# A nanobody against an archaeal nucleotidyltransferase domain

The starting design is a nanobody that rests its three CDR loops, and part of its framework, against an archaeal polymerase beta nucleotidyltransferase domain-containing protein.

Target sequence: MMMQKVRELKKRHLNQLKKELPRIKEELIKLGALKIILFGSAVRNELGLMSDIDLVVIIESNKSYIERSVEIYKKIQPIDVDLLIYTPYEFNHMSKENLFIQHILKEGKLIFERDEKT

Starting binder: QVQLVESGGGSVQAGGSLRLSCAASGQTFRIHSLGWFRQAPGKEREGVAALNIPRGSTYYADSVKGRFTVSLDNAKNTVYLQMNSLKPEDTALYYCAASKVYGRASRLFADVDYWGQGTQVTVSA

Backbone model:
Amino acid sequence: MMMQKVRELKKRHLNQLKKELPRIKEELIKLGALKIILFGSAVRNELGLMSDIDLVVIIESNKSYIERSVEIYKKIQPIDVDLLIYTPYEFNHMSKENLFIQHILKEGKLIFERDEKT
Amino acid sequence: QVQLVESGGGSVQAGGSLRLSCAASGQTFRIHSLGWFRQAPGKEREGVAALNIPRGSTYYADSVKGRFTVSLDNAKNTVYLQMNSLKPEDTALYYCAASKVYGRASRLFADVDYWGQGTQVTVSA
Repeated sequence: MMMQKVRELKKRHLNQLKKELPRIKEELIKLGALKIILFGSAVRNELGLMSDIDLVVIIESNKSYIERSVEIYKKIQPIDVDLLIYTPYEFNHMSKENLFIQHILKEGKLIFERDEKT
Repeated sequence: QVQLVESGGGSVQAGGSLRLSCAASGQTFRIHSLGWFRQAPGKEREGVAALNIPRGSTYYADSVKGRFTVSLDNAKNTVYLQMNSLKPEDTALYYCAASKVYGRASRLFADVDYWGQGTQVTVSA
């Protein structure tokens, strides 16, 4: 009984994440996202009951990191998806000096990049 | 890189309330959690409350649950600690803290990269 309940909860969680990721991606693109990178357990196909999807989002903004982040969270209201929301300037600095961001660049999966030619 | 400046400490009688503030400045995109520690005389510094950035989820030490609330004013880059139902054992030097390590809010209690200078809270019997 307990094992069957855990499997059912995991299946519901995975199905919700499969719907949530496309929704969040579309909303971020509408907000002007330049690049979206998937990382963490979702890249490794290790999604479980307590797992989250993690996204790095590059977007232009005149607001501080904290203000921009809270505003976008309120608009999107992501469910079990974490968003790290950087400007190109901020991401460039983090990519040169931050081991966590460098790891994302190596292991992350680019799922959207705005094409200048289109 | 990141600077943390606390304010709002003071003296209050037991049962009273105080609100601490911590203004974060500089390259705040480097931090993923923000919160509060405290150190009473003769004791080890201990975690009090933490807030994950940007999601805003929180974590509290058991000794303060239900009495303390951590919150964020994103427009001012300021985290608050609202302290209600204060007890003499809450007397301590309170520090704002931040971590660069990505993770749950509770991660702050294990990994601090930036500290404030501290603000004193004194609770009289």

All structures and binding outcomes here are computed predictions, untested by experiment. Numbering runs sequentially along each chain and follows no antibody scheme.

In CDR1, binder F29 nestles among target Y65, Y86, E90, H93 and M94, while binder R30 forms a salt bridge with target E97. CDR2 lies against target Y65, Y73 and L84, with binder R55 pairing with target D82. In CDR3, binder Y102 hydrogen-bonds to target D54 and D82. Binder T28 and framework residues L72, N74 and N77 gather around target I66.

Each trial edits the reference, meaning the best binder so far, which is initially the starting design.

## Loop contacts around target Y65 and L84

Trial 1, F to K at position 29, impairs predicted binding. The phenylalanine lies in the largely aromatic patch around target Y65 and Y86, whereas the lysine variant has no reliable placement. A flexible, charged chain is probably a poor substitute for a flat ring, even with target E90 nearby.

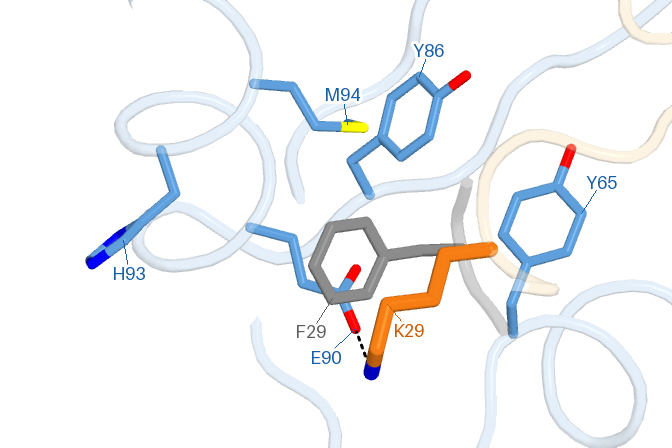
F to K at position 29, with the old side chain gray, the new one orange, and target Y65, Y86, E90, H93 and M94 blue. Throughout, dashed lines are the polar contacts of just the one model drawn; the text goes by what most predictions agree on, which may be fewer bonds.

Trial 2 combines F to K at position 29 with P to N at position 54, and its modelled binding is worse than the reference's. Binder P54 ordinarily touches target Y73 and L84, but this variant's position is uncertain. Since the lysine is unfavorable alone, we learn little about asparagine.

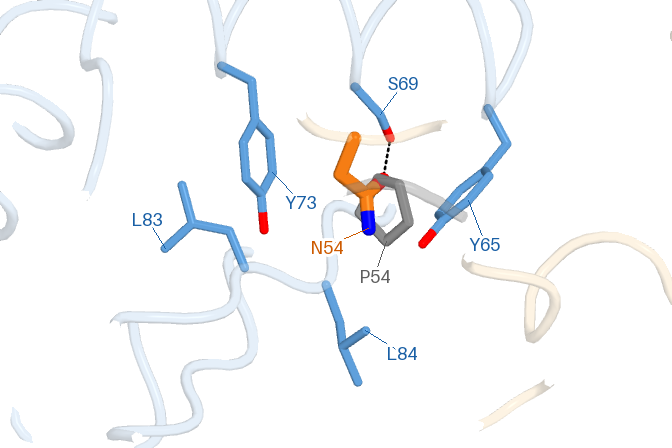
P to N at position 54, beside target Y65, S69, Y73 and L84.

In trial 3, T to A at position 28 with Y to T at position 102 disfavors binding in the prediction. No dependable pose emerges. Shorter side chains could give up both the contact with target I66 and the hydrogen bonds to target D54 and D82, but their effects cannot be separated.

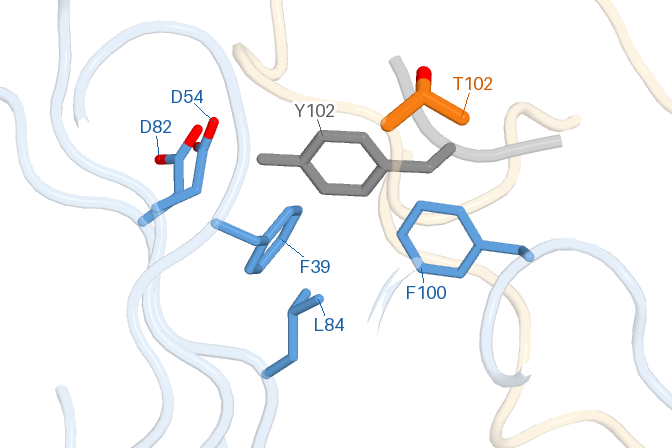
Y to T at position 102, near target D54, D82, L84 and F100.

Relative to the reference, trial 4's F to I at position 29 makes the computed interaction weaker. Isoleucine is hydrophobic, yet the binder no longer settles convincingly. The patch around target Y65 and Y86 seems to need the ring's size or shape too.

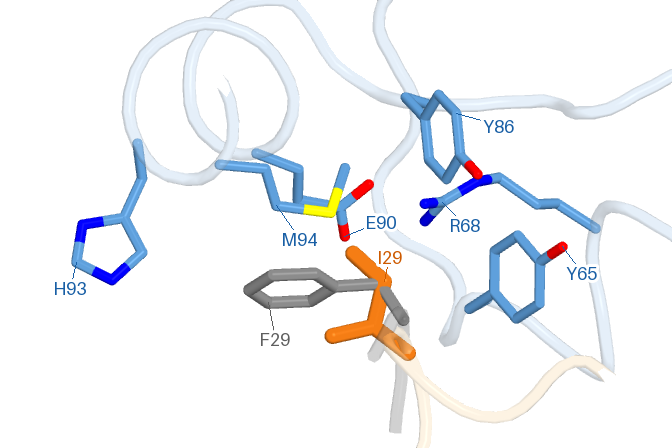
F to I at position 29, among target Y65, Y86, H93 and M94.

Trial 5, F to R at position 29 with Y to V at position 102, is expected to impair binding. Two rings leave their target patches, around Y86 and L84 respectively, and no trustworthy arrangement replaces them. Either loss could be responsible.

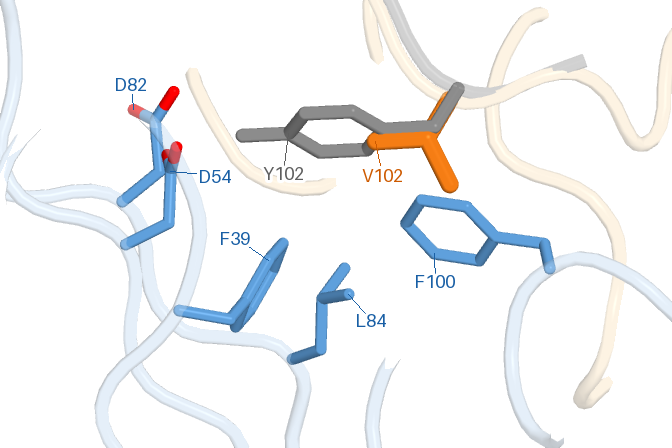
Y to V at position 102, overlaid on the reference pose near target D54, D82 and F100.

Trial 6 compares I to A at position 53 with the reference, and predicted binding comes out worse. Binder I53 leans on target Y65, and with alanine the complex is poorly defined. A methyl group probably covers too little of that ring. The starting design remains the reference.

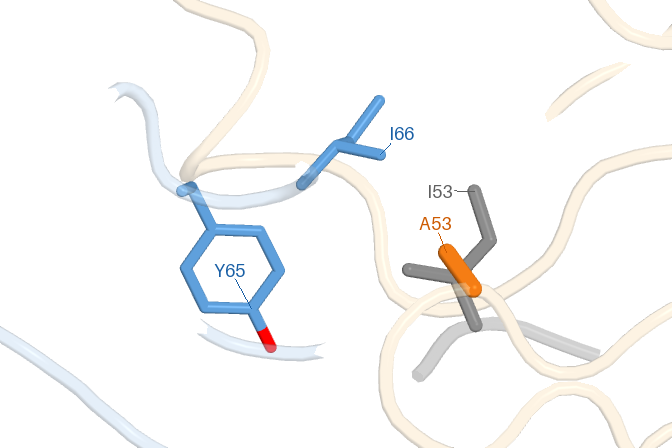
I to A at position 53, beside target Y65 and I66.

## CDR1 and CDR2 along the target's strands

In trial 7, H to Y at position 32 strongly favors predicted binding. Histidine hydrogen-bonds to target Y86; tyrosine keeps that bond and adds packing against target L84. The larger ring plausibly buries more nonpolar surface while still serving a polar partner. Although binder N77 loses its contact with target I66, this variant becomes the reference.

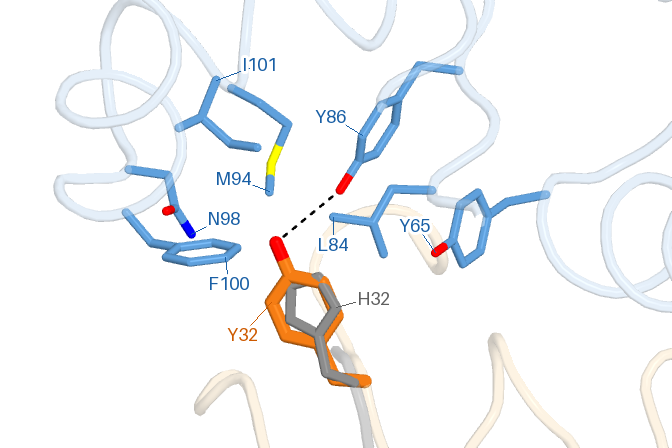
H to Y at position 32, with target Y65, L84, Y86 and F100.

Trial 8, Y to M at position 32 with Y to T at position 102, makes the modelled interaction far weaker. The two tyrosines supply hydrogen bonds to target Y86, D54 and D82, and without them the binder cannot be placed reliably. Methionine lacks the hydroxyl and threonine the reach, so both may contribute.

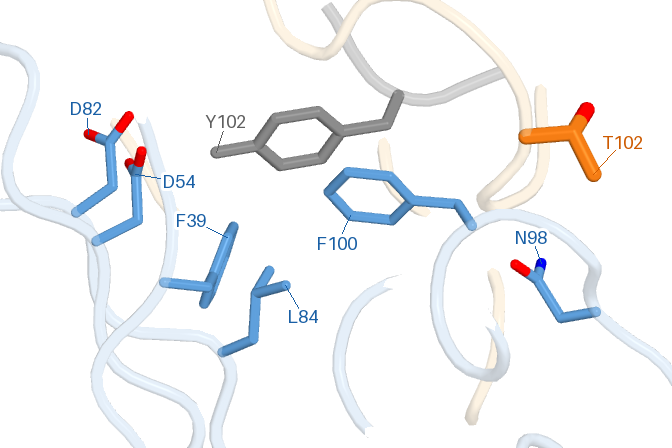
Y to T at position 102, overlaid on the reference pose near target D54, D82, L84 and F100.

Trial 9, P to A at position 54, leaves predicted binding about the same. Alanine retains the contact with target Y73 and gives up that with target L84, suggesting that the proline ring is dispensable. The reference keeps its proline.

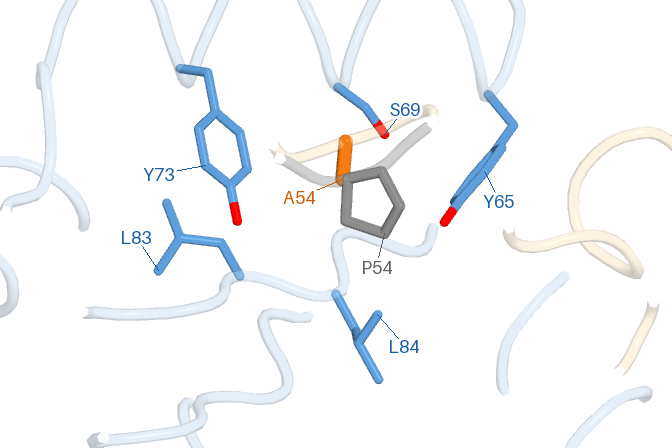
P to A at position 54, beside target S69, Y73 and L84.

Trial 10 pairs T to I at position 28 with F to L at position 29, and computed binding is far worse. The contacts at target I66 and the aromatic patch give way to an uncertain pose. Loss of the ring is a reasonable suspect, given trial 4, but neither edit is isolated.

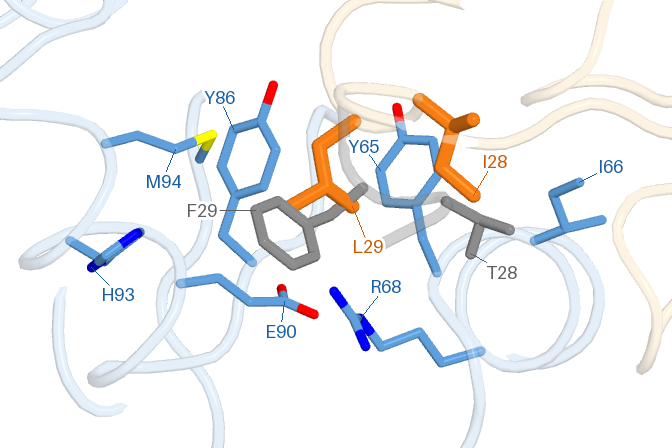
T to I at position 28 and F to L at position 29, with target Y65, I66, Y86 and M94.

In trial 11, N to R at position 52 with P to A at position 54 favors modelled binding. Binder N52 has no stable contact, whereas arginine grazes target D82. Alanine sits against target S69 and Y73, where proline meets Y73 and L84. Because alanine alone is neutral, the gain appears to need arginine, perhaps through charge attraction. Both edits are carried forward.

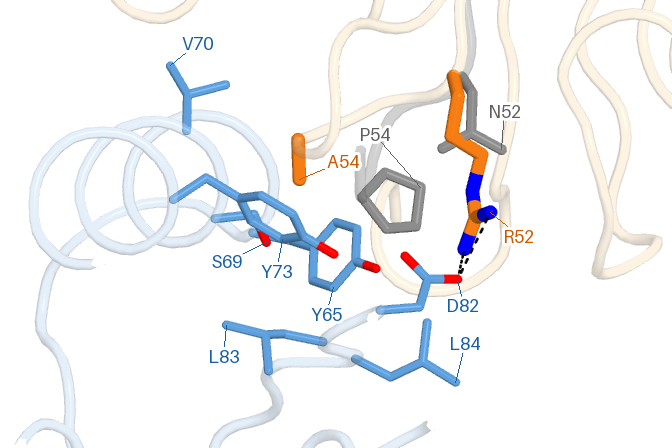
N to R at position 52 and P to A at position 54, with target S69, Y73, D82 and L84.

## The target's aromatic surfaces

Trial 12, F to Y at position 29 with R to K at position 52, makes the predicted interaction weaker. Tyrosine keeps phenylalanine's neighbors, but lysine loses the light touch on target D82. Binder R55 gains a salt bridge to target D52, while binder A54 leaves target S69. The cost might come from burying a hydroxyl or from losing arginine's reach.

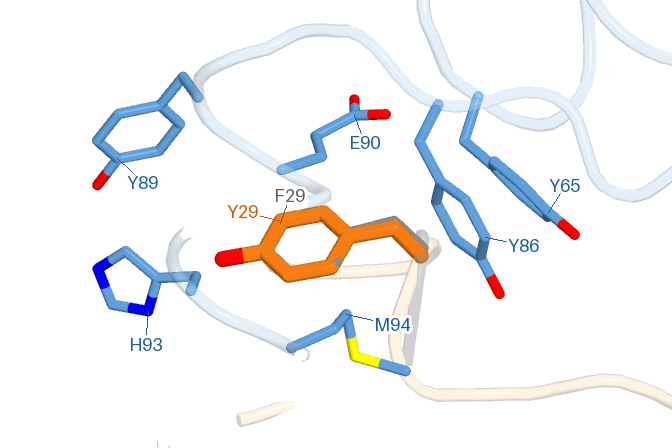
F to Y at position 29, among target Y65, Y86, E90, H93 and M94.

Trial 13, F to K at position 29 with A to L at position 54, severely impairs computed binding. No credible pose remains. Lysine again replaces the ring beside target Y86, and leucine may crowd target S69 and Y73, though its share is unknown.

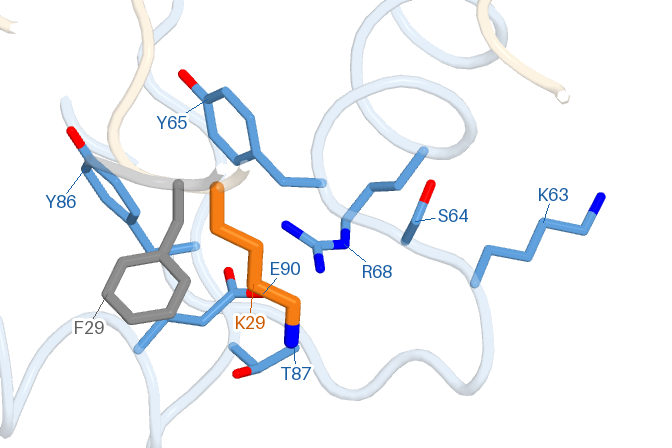
F to K at position 29, overlaid on the reference pose near target Y65, R68, Y86 and E90.

Trial 14 brings A to W at position 54 and Y to H at position 102, and predicted binding is much worse. Tryptophan retains contact with target S69 and Y73 and adds a hydrogen bond to target Y65. Histidine rests on target F100, as the reference's tyrosine now does. The binder shifts, bringing its Y32 against target F100 and its R55 into a salt bridge with target D80. These gains do not explain the outcome, though the bulky tryptophan may force a poorer overall fit.

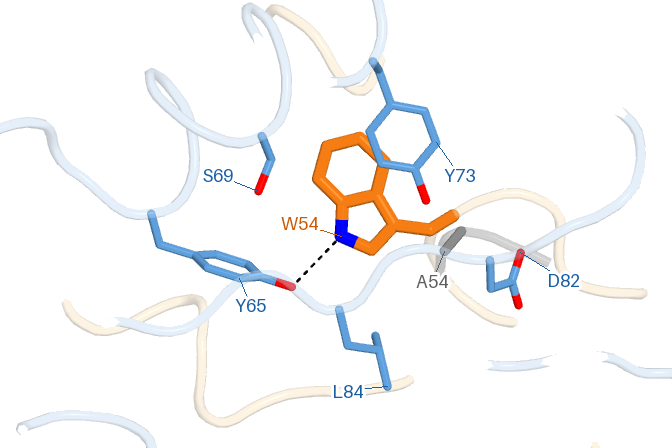
A to W at position 54, with the old binder overlaid on the new pose near target Y65, S69 and Y73.

## CDR3 and neighboring CDR1 positions

In trial 15, S to A at position 33 with Y to R at position 102 is predicted to favor binding. Position 33 has no steady contact in either form, and arginine only brushes target F100, where tyrosine packs. Meanwhile binder V101 takes over from binder Y32 against target L84. The benefit may lie in this rearrangement, but neither edit can be credited alone. Both enter the reference.

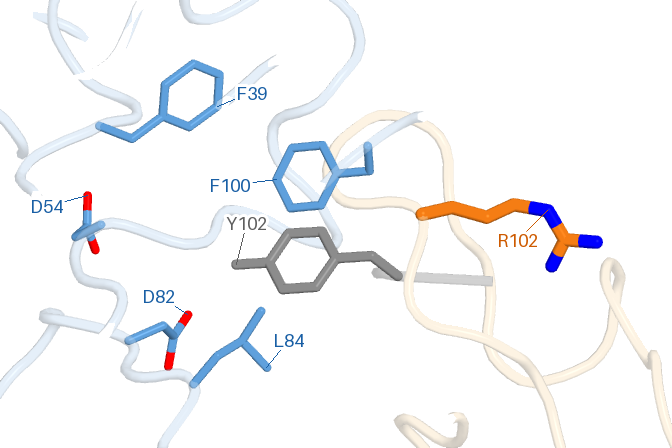
Y to R at position 102, near target D54, D82, L84 and F100.

Trial 16, F to S at position 29 with Y to R at position 32, makes the expected interaction much weaker. In the reference, binder Y32 only skims target I53, while binder F29 still fills its patch. The variant has no clear placement, plausibly because serine leaves that patch uncovered, although arginine may also contribute.

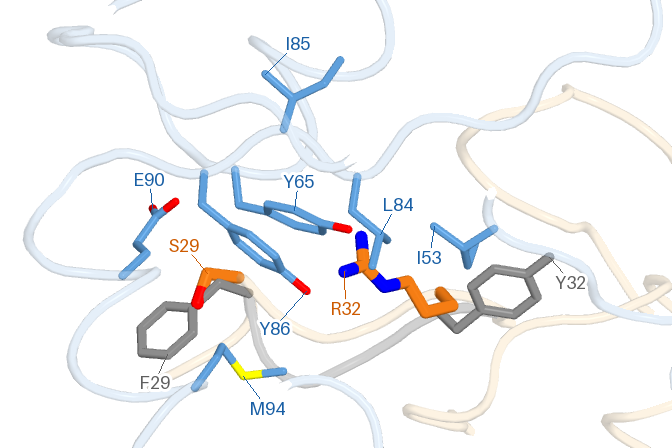
F to S at position 29 and Y to R at position 32, overlaid on the reference pose near target I53, Y65, Y86 and M94.

Trial 17, I to V at position 31 with S to G at position 106, greatly impairs predicted binding. Either residue at 31 just reaches target Y65, and neither at 106 holds a contact. Binder Y32 gains contacts with target D82 and L84, while binder V101 leaves L84 and binder N74 loses its hydrogen bond to the backbone of target E67. The edited residues' own contacts do not explain so large a drop; altered loop shape is one possibility.

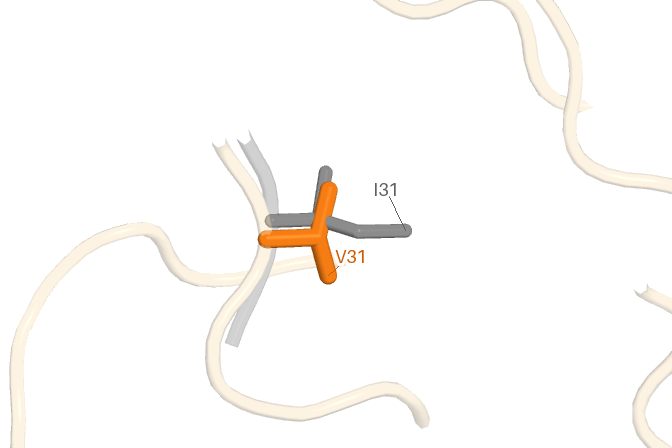
I to V at position 31, with no target residue close enough to draw.

## The whole interface

The best design comes from trial 15, with predicted binding far better than the start's and a confidently modelled interface. It carries H to Y at position 32, S to A at 33, N to R at 52, P to A at 54 and Y to R at 102.

Final binder: QVQLVESGGGSVQAGGSLRLSCAASGQTFRIYALGWFRQAPGKEREGVAALRIARGSTYYADSVKGRFTVSLDNAKNTVYLQMNSLKPEDTALYYCAASKVRGRASRLFADVDYWGQGTQVTVSA

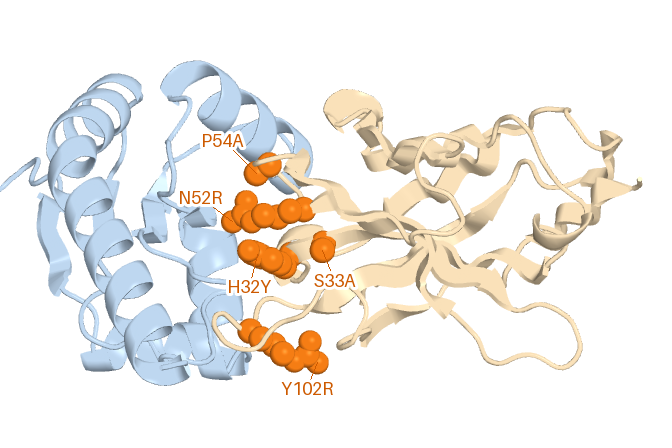
The final complex, with the target pale blue, the binder pale orange and side chains that differ from the start as orange spheres.

The predictions favor phenylalanine at binder position 29, against target Y65, Y86, E90, H93 and M94. Every variant that replaces it fares worse, though only lysine and isoleucine are tested alone. They also favor isoleucine over alanine at binder position 53, which finally surrounds target I66 together with binder T28, L72, N74 and N77. Binder V101 provides further hydrophobic contact with target L84, M94 and F100, and its backbone hydrogen-bonds to target N98.

Around this packing, the favored design offers positive charge to acidic residues: binder R30 to target E97, and binder R55, perhaps helped by R52, to target D82. Tyrosine is preferred to histidine at binder position 32, and a compact alanine or proline suits position 54. Position 102 accepts arginine, at least alongside A33.

The predictions argue against losing the ring at 29 or trimming 53. More tentatively, since these edits come in pairs, they discourage bulk at 54, short side chains at 102, and valine at 31 combined with glycine at 106.